How does a small protein grip a surface where hydrophobic side chains lie among charges of both signs? The site on this target, a DUF7674 domain-containing protein from Pirellulaceae, spans helices and a loop and mixes leucines, isoleucine and valine with acidic residues and arginines. Covering nonpolar groups is generally favorable, but taking water away from a charge is costly unless a partner replaces it.

Target sequence: MARSENHFIGCSQVPEQRKLDREAFLELLADQFPEVVATIDEISTGLLHLEVAAFRRCVENAADSSRLWDVQRYLKFVDDIVPRADDELGNAIGVSFIEDFALECNDARRNAIRERAPKRIREMIVVVNSQWR

The starting design is an 82-residue minibinder: MELEALIAFYLRERLGWRARAESGTLRFESPDGARATISDGSVRLPPSLARKLLRLVERSSAPDASFAPRSRRDSVQVRIRR

A model of the two together, with the target as the first chain:
């Protein structure tokens, strides 16, 4: 360490290793995609699984509207979050975001979403599919 | 909170129940008239659904959730300590 970086009493020397919780996730979401946060209704507020489901619906609506750049940006955001998520957020992404893309269906919307998913996201969908077979 | 959120998600998003918020309580109603409520660390569910949702809790794993079921003819209350 070239300088005295440890002048704080720190529990962690690397801030990036601290997991993202619900609050941090929503702050990032509001910063990048305020239109998604706007869809979170009174029922969903404070309930992480429902907040994540609102985001998933925005991805589906973008696909239905042929806003494929938005689909790609949304999926990239999730891909960036997954490795940093704490256990609660990670579970909500798996259950309330990923699983609906993995369910067996001949839906053109869902196929378009899968085709644009980053590698990690596609792999998560494949794992869920194998569990549902 | 995690358990409540998972149950609310399942009721609304997977089962299609209608939901409304009333002063700190969420109320859910199925198309067939079955009812559930979520308030302040407590979930009230129809008995058959309660068993199904307990399995979902095991999969989602909130490790500190505890259940104190109380049966009535048409509902089960699940209490969540966290």
């Amino acid at each position: 360490m070239a300088r005295s970086e440890n002048h704080f009493i720190g529990c962690s020397q690397v801030p990036e290793q601290r997991k993202l919780d619900r609050e941090a996730f929503l702050e990032l979401l509001a910063d990048q995609f305020p239109e998604v946060v706007a869809t979170i209704d009174e029922i969903s507020t404070g309930l992480l699984h429902l907040e994540v489901a609102a985001f998933r619906r925005c991805v589906e609506n973008a696909a239905d509207s042929s806003r494929l750049w938005d689909v790609q940006r949304y999926l990239k955001f999730v891909d960036d979050i997954v490795p940093r998520a704490d256990d609660e957020l990670g579970n909500a992404i798996g259950v309330s975001f990923i699983e609906d893309f993995a369910l067996e269906c001949n839906d053109a919307r869902r196929n378009a979403i899968r085709e644009r998913a980053p590698k990690r996201i596609r792999e998560m969908i494949v794992v869920v599919n194998s569990q549902w077979r | 909170m995690e358990l409540e959120a998972l149950i609310a998600f399942y009721l609304r998003e997977r089962l299609g129940w209608r939901a409304r918020a009333e002063s700190g309580t969420l109320r859910f109603e199925s198309p067939d008239g079955a009812r559930a409520t979520i308030s302040d660390g407590s979930v009230r569910l129809p008995p058959s659904l309660a068993r199904k949702l307990l399995r979902l809790v095991e999969r989602s794993s909130a490790p500190d959730a505890s259940f104190a079921p109380r049966s009535r003819r048409d509902s089960v209350q699940v209490r969540i300590r966290r």

All structures here are modeled, and the binding outcomes are predictions drawn from them, not measurements. Each step edits the incumbent, the best binder so far.

Step 1. On binder helix 1, E4 grazes target L47, while R12 forms a salt bridge with target D41, rests against I43 and hydrogen-bonds to S44. Which binds more strongly, the incumbent or a variant with E4->R and R12->N?

Prediction: The incumbent, by far. The variant has no reliable modeled placement. Asparagine lacks the reach and charge that arginine brings to the target's loop, a plausible cause, though E4->R may contribute.

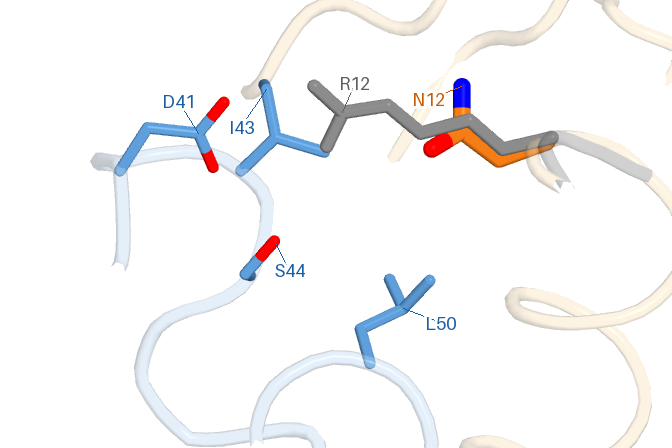
R12->N, with the old side chain gray, the new one orange, and target D41, I43, S44 and L50 blue. Throughout, dashed lines are the polar contacts of just the one model drawn; the text counts only contacts that most of the models share.

Step 2. Y10, on binder helix 1, has no steady contact with the target. Does Y10->R undermine what the incumbent already does well?

Prediction: Yes, it severely undermines modeled binding. R10 gains a salt bridge with target E99, but the binder shifts position. Binder R14 pairs with E99 in the incumbent, so a competing arginine may pull the helix out of a better arrangement.

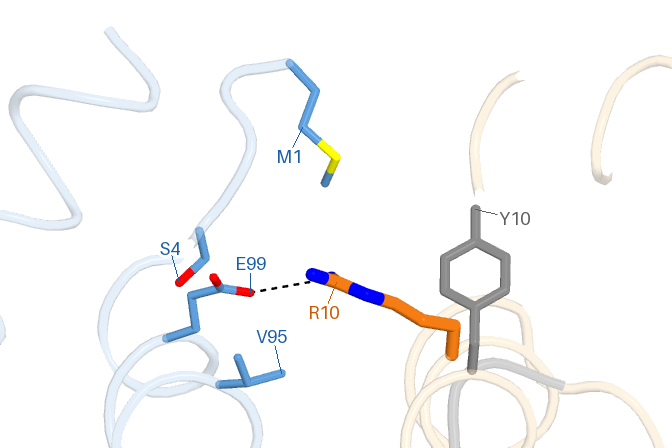
Y10->R, shown with target M1, S4, V95 and E99.

Step 3. On binder helix 1, E2 lies against target E88, a like charge, while E13 touches target L50 and A53 and pairs with R56 and R57. Do E2->R and E13->Q make the binder stick better?

Prediction: No, computed binding is far worse, and no convincing complex emerges. Glutamine keeps glutamate's size but drops its charge. Losing those salt bridges may outweigh any relief near target E88, although neither edit is tested alone.

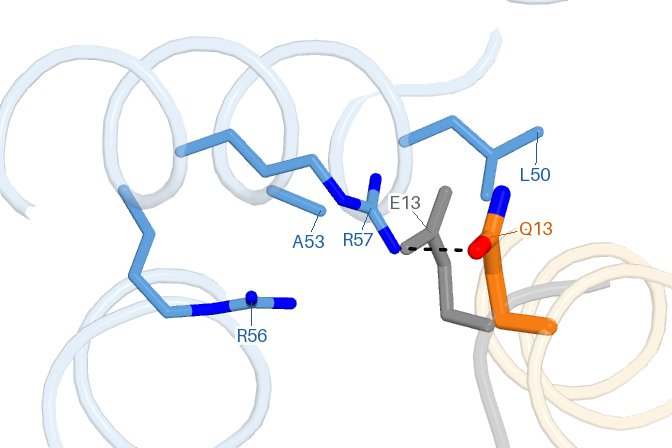
E13->Q beside target L50, A53, R56 and R57.

Step 4. A21, on binder strand 1, sits against E42 in the target's loop. Does the binder bind better with A21->Y?

Prediction: No, it is expected to bind worse. Y21 still meets target E42, and binder R12 now lies near the similarly charged target R57. The rigid ring may fit awkwardly beside the loop, but the contacts do not establish a cause.

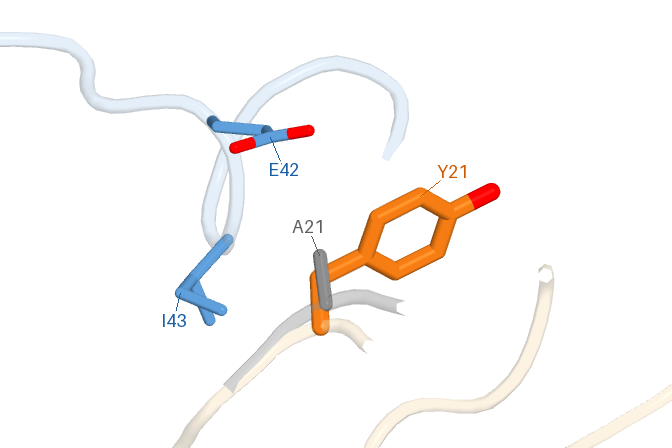
A21->Y beside target E42 and I43.

Step 5. L6, on binder helix 1, leans on target H49, and S39, on binder strand 3, makes no lasting contact. What happens to binding with L6->D and S39->D?

Prediction: It probably deteriorates sharply. The binder's position becomes uncertain. The likelier culprit is L6->D, which replaces a nonpolar contact with a short, charged side chain that is costly to bury, but S39->D cannot be cleared.

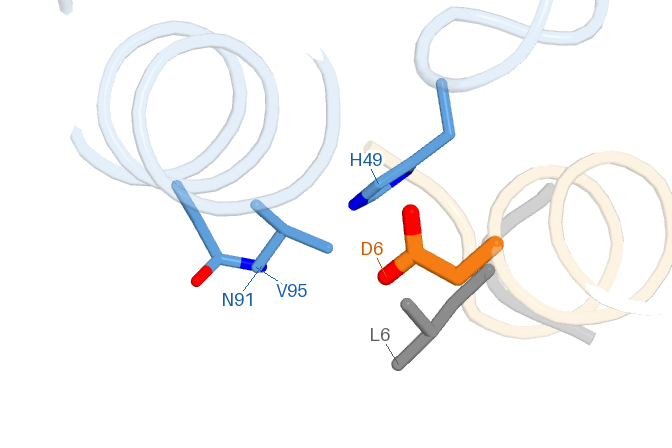
L6->D overlaid on the incumbent's pose, with target H49, N91 and V95.

Step 6. Binder R12 holds target D41, I43 and S44. Nearby on helix 1, R14 hydrogen-bonds to the backbone of target V95 and pairs with E99 and D100. Would I regret ordering R12->S with R14->F?

Prediction: Probably, since modeled binding gets far worse. No dependable pose is found. Neither replacement can form a salt bridge, so the helix presumably loses its hold on acidic patches on both sides.

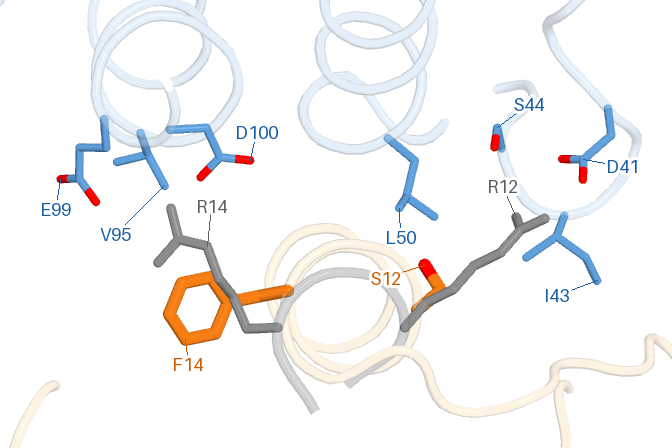
R12->S and R14->F overlaid on the incumbent's pose, with target residues including D41, S44, E99 and D100.

Step 7. A21, on binder strand 1, contacts target E42, and S60, on binder helix 2, only brushes target N91. Rank A21->L with S60->D against the incumbent: which binds more strongly?

Prediction: The variant appears stronger, and both edits pass into the new incumbent. L21 keeps the contact with target E42. D60 makes a backbone hydrogen bond to target N91 and packs against V95, despite the like charge of E99 nearby. Closer engagement of helix 2 may explain the gain, though leucine's larger surface could also help.

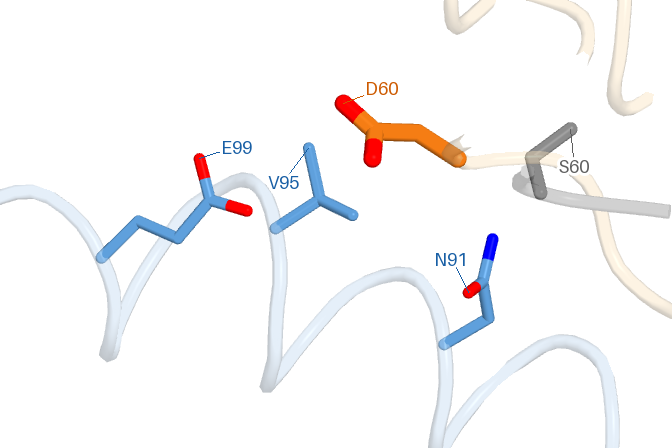
S60->D beside target N91, V95 and E99.

Step 8. Binder R12 still engages target D41, I43 and S44 and lies near R57. L26, on binder strand 2, also touches target I43. Do R12->V and L26->I undermine the incumbent's hold?

Prediction: Yes, the computed loss is large, and the variant cannot be placed with confidence. Valine cannot make arginine's polar contacts and suits a helix less well. Isoleucine's different branching may also disturb the packing around target I43.

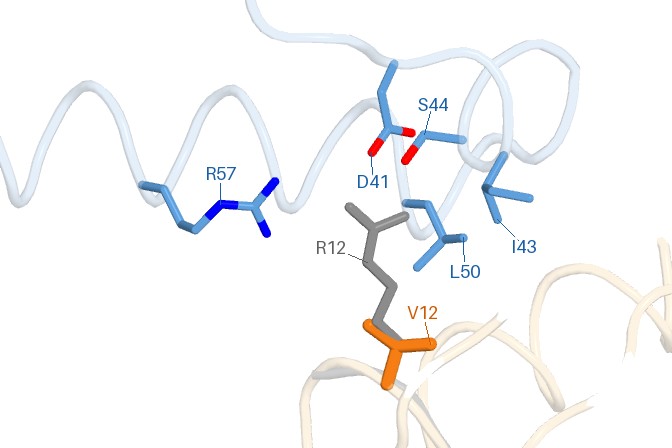
R12->V among target D41, I43, S44, L50 and R57.

Step 9. On binder helix 1, E13 touches target A53 and pairs with R56 and R57, while R14 engages target E99, D100 and the V95 backbone. Would E13->M with R14->E help the binder stick?

Prediction: No, expected binding falls steeply, with no settled pose. Methionine leaves the target's arginines without their partner, and the new glutamate would face an acidic patch. The mismatch of charges probably accounts for the loss.

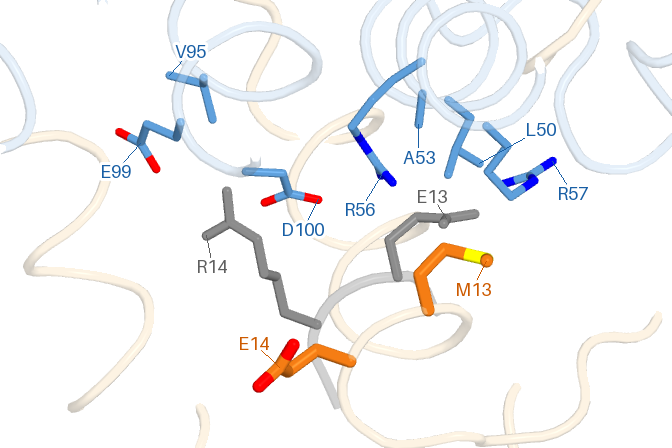
E13->M and R14->E overlaid on the incumbent's pose, with target residues including R56, R57, E99 and D100.

Step 10. E2, near the start of binder helix 1, rests against the like-charged target E88 and now hydrogen-bonds to N91. Is binding better with E2->D?

Prediction: No, it is modeled as far worse. D2 merely skims target L47, H49 and E88, and the hydrogen bond is gone. The charge is unchanged, which suggests that glutamate's extra methylene supplies needed reach, and perhaps helix stability.

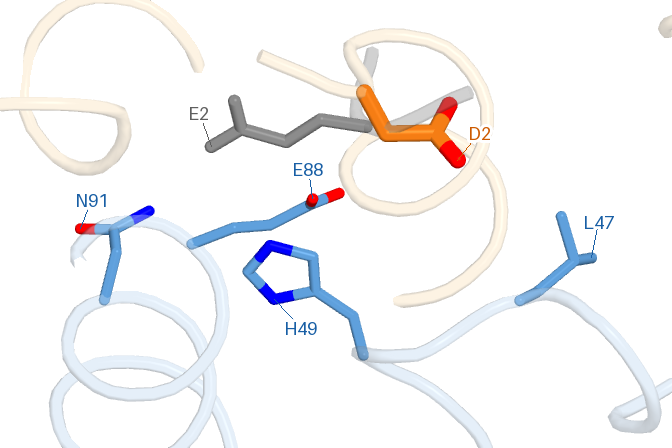
E2->D beside target L47, H49, E88 and N91.

Step 11. A5, on binder helix 1, nestles against target L47 and H49. What happens to binding when the binder carries A5->G?

Prediction: It probably stays level, and the incumbent keeps A5. G5 makes only glancing contact with target L47, H49 and L50, so alanine's methyl group seems to contribute little.

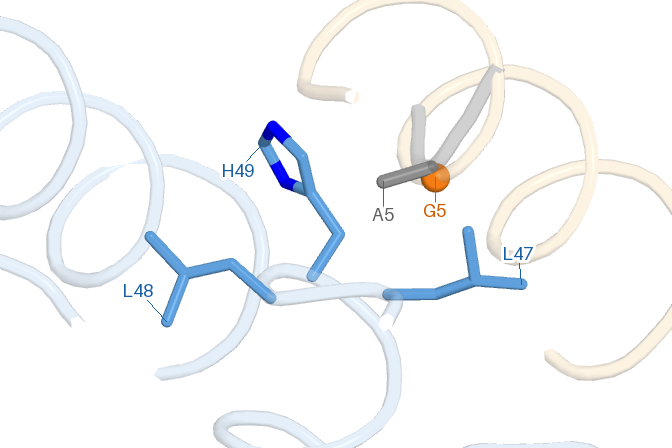
A5->G beside target L47, L48 and H49.

Step 12. Binder A5 remains against target L47 and H49. Is A5->F an edit I would regret ordering?

Prediction: Probably, because computed binding is much worse and no credible complex forms. Taken with the glycine result, this suggests that the helix passes close to the target here, leaving room for a methyl group but not a phenyl ring.

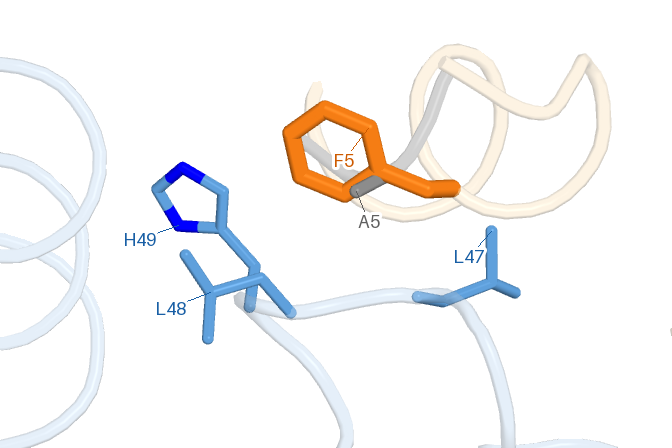
A5->F beside target L47, L48 and H49.

Step 13. A62, in a binder loop, just reaches target N91, and Q77, on binder strand 6, has no regular target partner. Which binds more strongly, the incumbent or a variant with A62->L and Q77->E?

Prediction: The variant appears stronger and becomes the incumbent, carrying both edits. L62 lies against target D87, E88 and N91, while E77 gains no steady contact. Even polar residues offer methylene groups for leucine to cover, so A62->L is the likelier contributor, though its effect is not isolated.

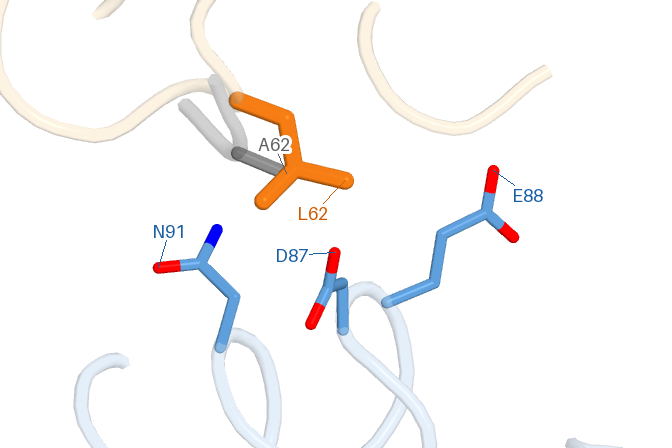
A62->L beside target D87, E88 and N91.

Step 14. F9, on binder helix 1, sits among target H49, A53, V95 and S96. Does F9->H undermine what the incumbent does well?

Prediction: Yes, modeled binding suffers greatly, and the pose is no longer well defined. Histidine keeps a ring but is smaller and more polar, so it probably fills this partly hydrophobic center less well and costs more to remove from water.

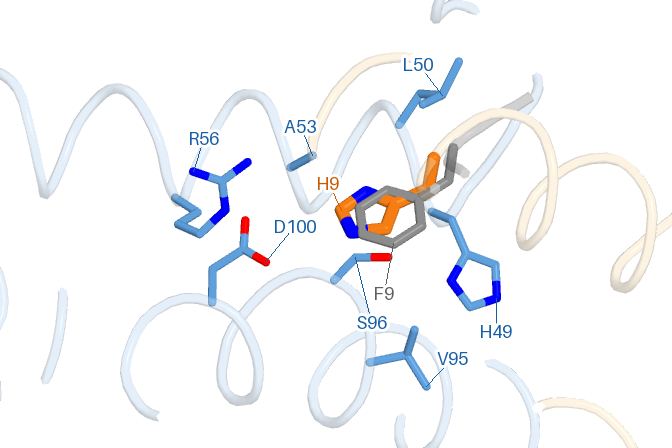
F9->H among target residues including H49, A53, V95 and S96.

Step 15. P69, on binder strand 5, makes no consistent contact with the target. Does P69->V make the binder stick better?

Prediction: Yes, computed binding improves, and V69 joins the incumbent. It has no steady target contact either, so the contacts do not explain the gain. Valine favors strands and restores the backbone NH that proline lacks, which may stabilize the fold.

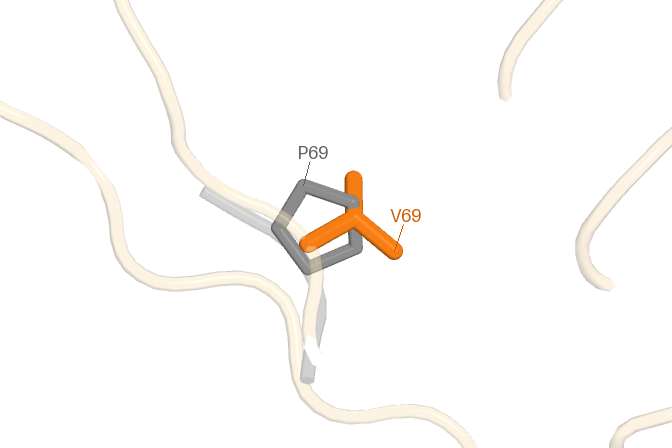
P69->V, with no target residue close enough to be drawn.

Step 16. E13, on binder helix 1, meets target A53, R56 and R57, and L21, on binder strand 1, rests on target E42. Does the binder bind better with E13->G and L21->H?

Prediction: No, it is expected to bind far worse, and its placement is unresolved. Glycine removes the salt bridges and tends to loosen helices. That reading fits the other losses involving E13, although histidine may share the blame.

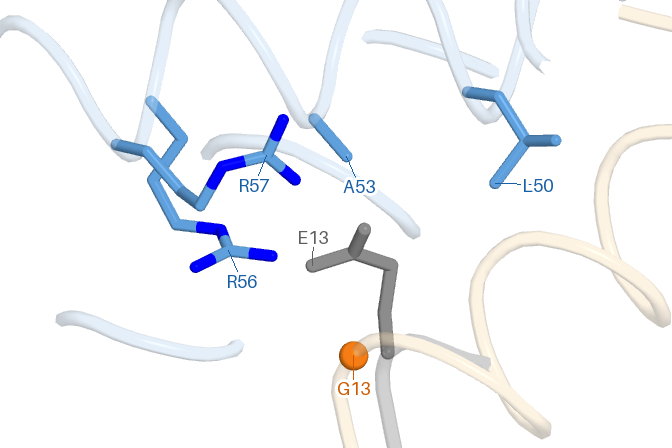
E13->G overlaid on the incumbent's pose, with target L50, A53, R56 and R57.

Step 17. A19, on binder strand 1, touches target I43, and R59, on binder helix 2, forms a salt bridge with target E99. What happens to binding with A19->P and R59->Q?

Prediction: It probably deteriorates severely, leaving no trustworthy pose. Proline may distort the strand beside the target's loop, and glutamine gives up a charge pair. Either could be responsible.

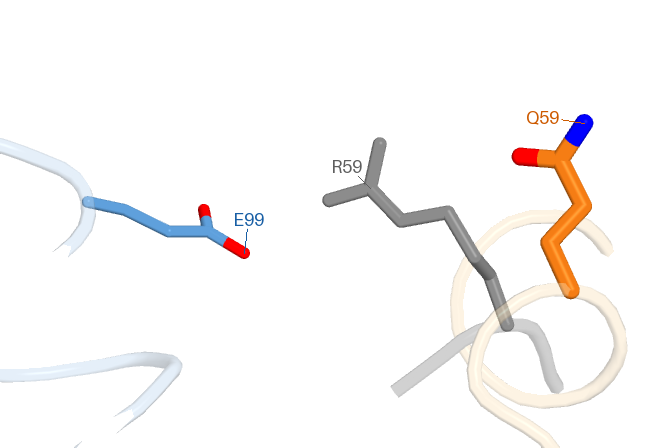
R59->Q overlaid on the incumbent's pose, with target E99.

The best design overall comes from step 15 and is predicted to bind far better than the start. It carries A21->L, S60->D, A62->L, P69->V and Q77->E.

Final sequence: MELEALIAFYLRERLGWRARLESGTLRFESPDGARATISDGSVRLPPSLARKLLRLVERDSLPDASFAVRSRRDSVEVRIRR

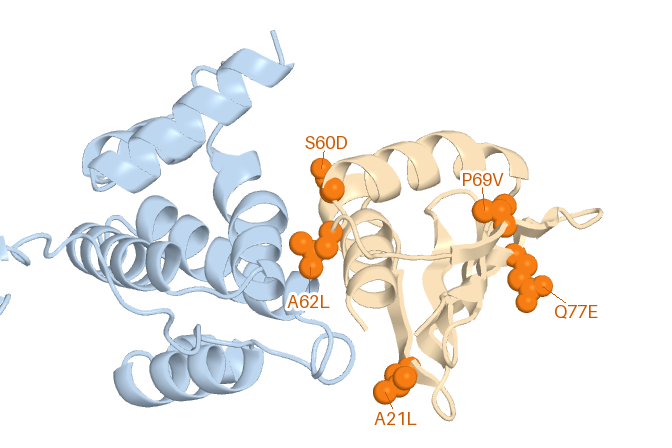
The final complex, with the target pale blue, the binder pale orange and the side chains that differ from the start as orange spheres.

The predictions favor a binder whose helix 1 carries the interface, with a nonpolar center flanked by matched charges. In the center, they favor phenylalanine at 9, leucine at 6 against target H49, and a small residue, alanine or glycine, at 5. On the flanks, they favor R12 for target D41 and S44, E13 for target R56 and R57, and R14 for target E99 and D100. Position 2 does better with glutamate, which reaches target N91, than with aspartate. The evidence for positions 6, 12, 13 and 14 comes only from paired edits.

Around that helix, the favored design sets nonpolar A19, L21 and L26 against target E42 and I43, R59 against target E99, D60 against target N91 and V95, and L62 against target D87, E88 and N91. Their individual contributions remain uncertain, whereas valine at 69 improves predicted binding on its own, without steady target contact.

The predictions argue against a bulky ring at binder position 5, a polar ring at 9, arginine at 10 and tyrosine at 21. With less certainty about each edit, they also disfavor an acid at 6, proline at 19, and removing or reversing the charges that pair with the target.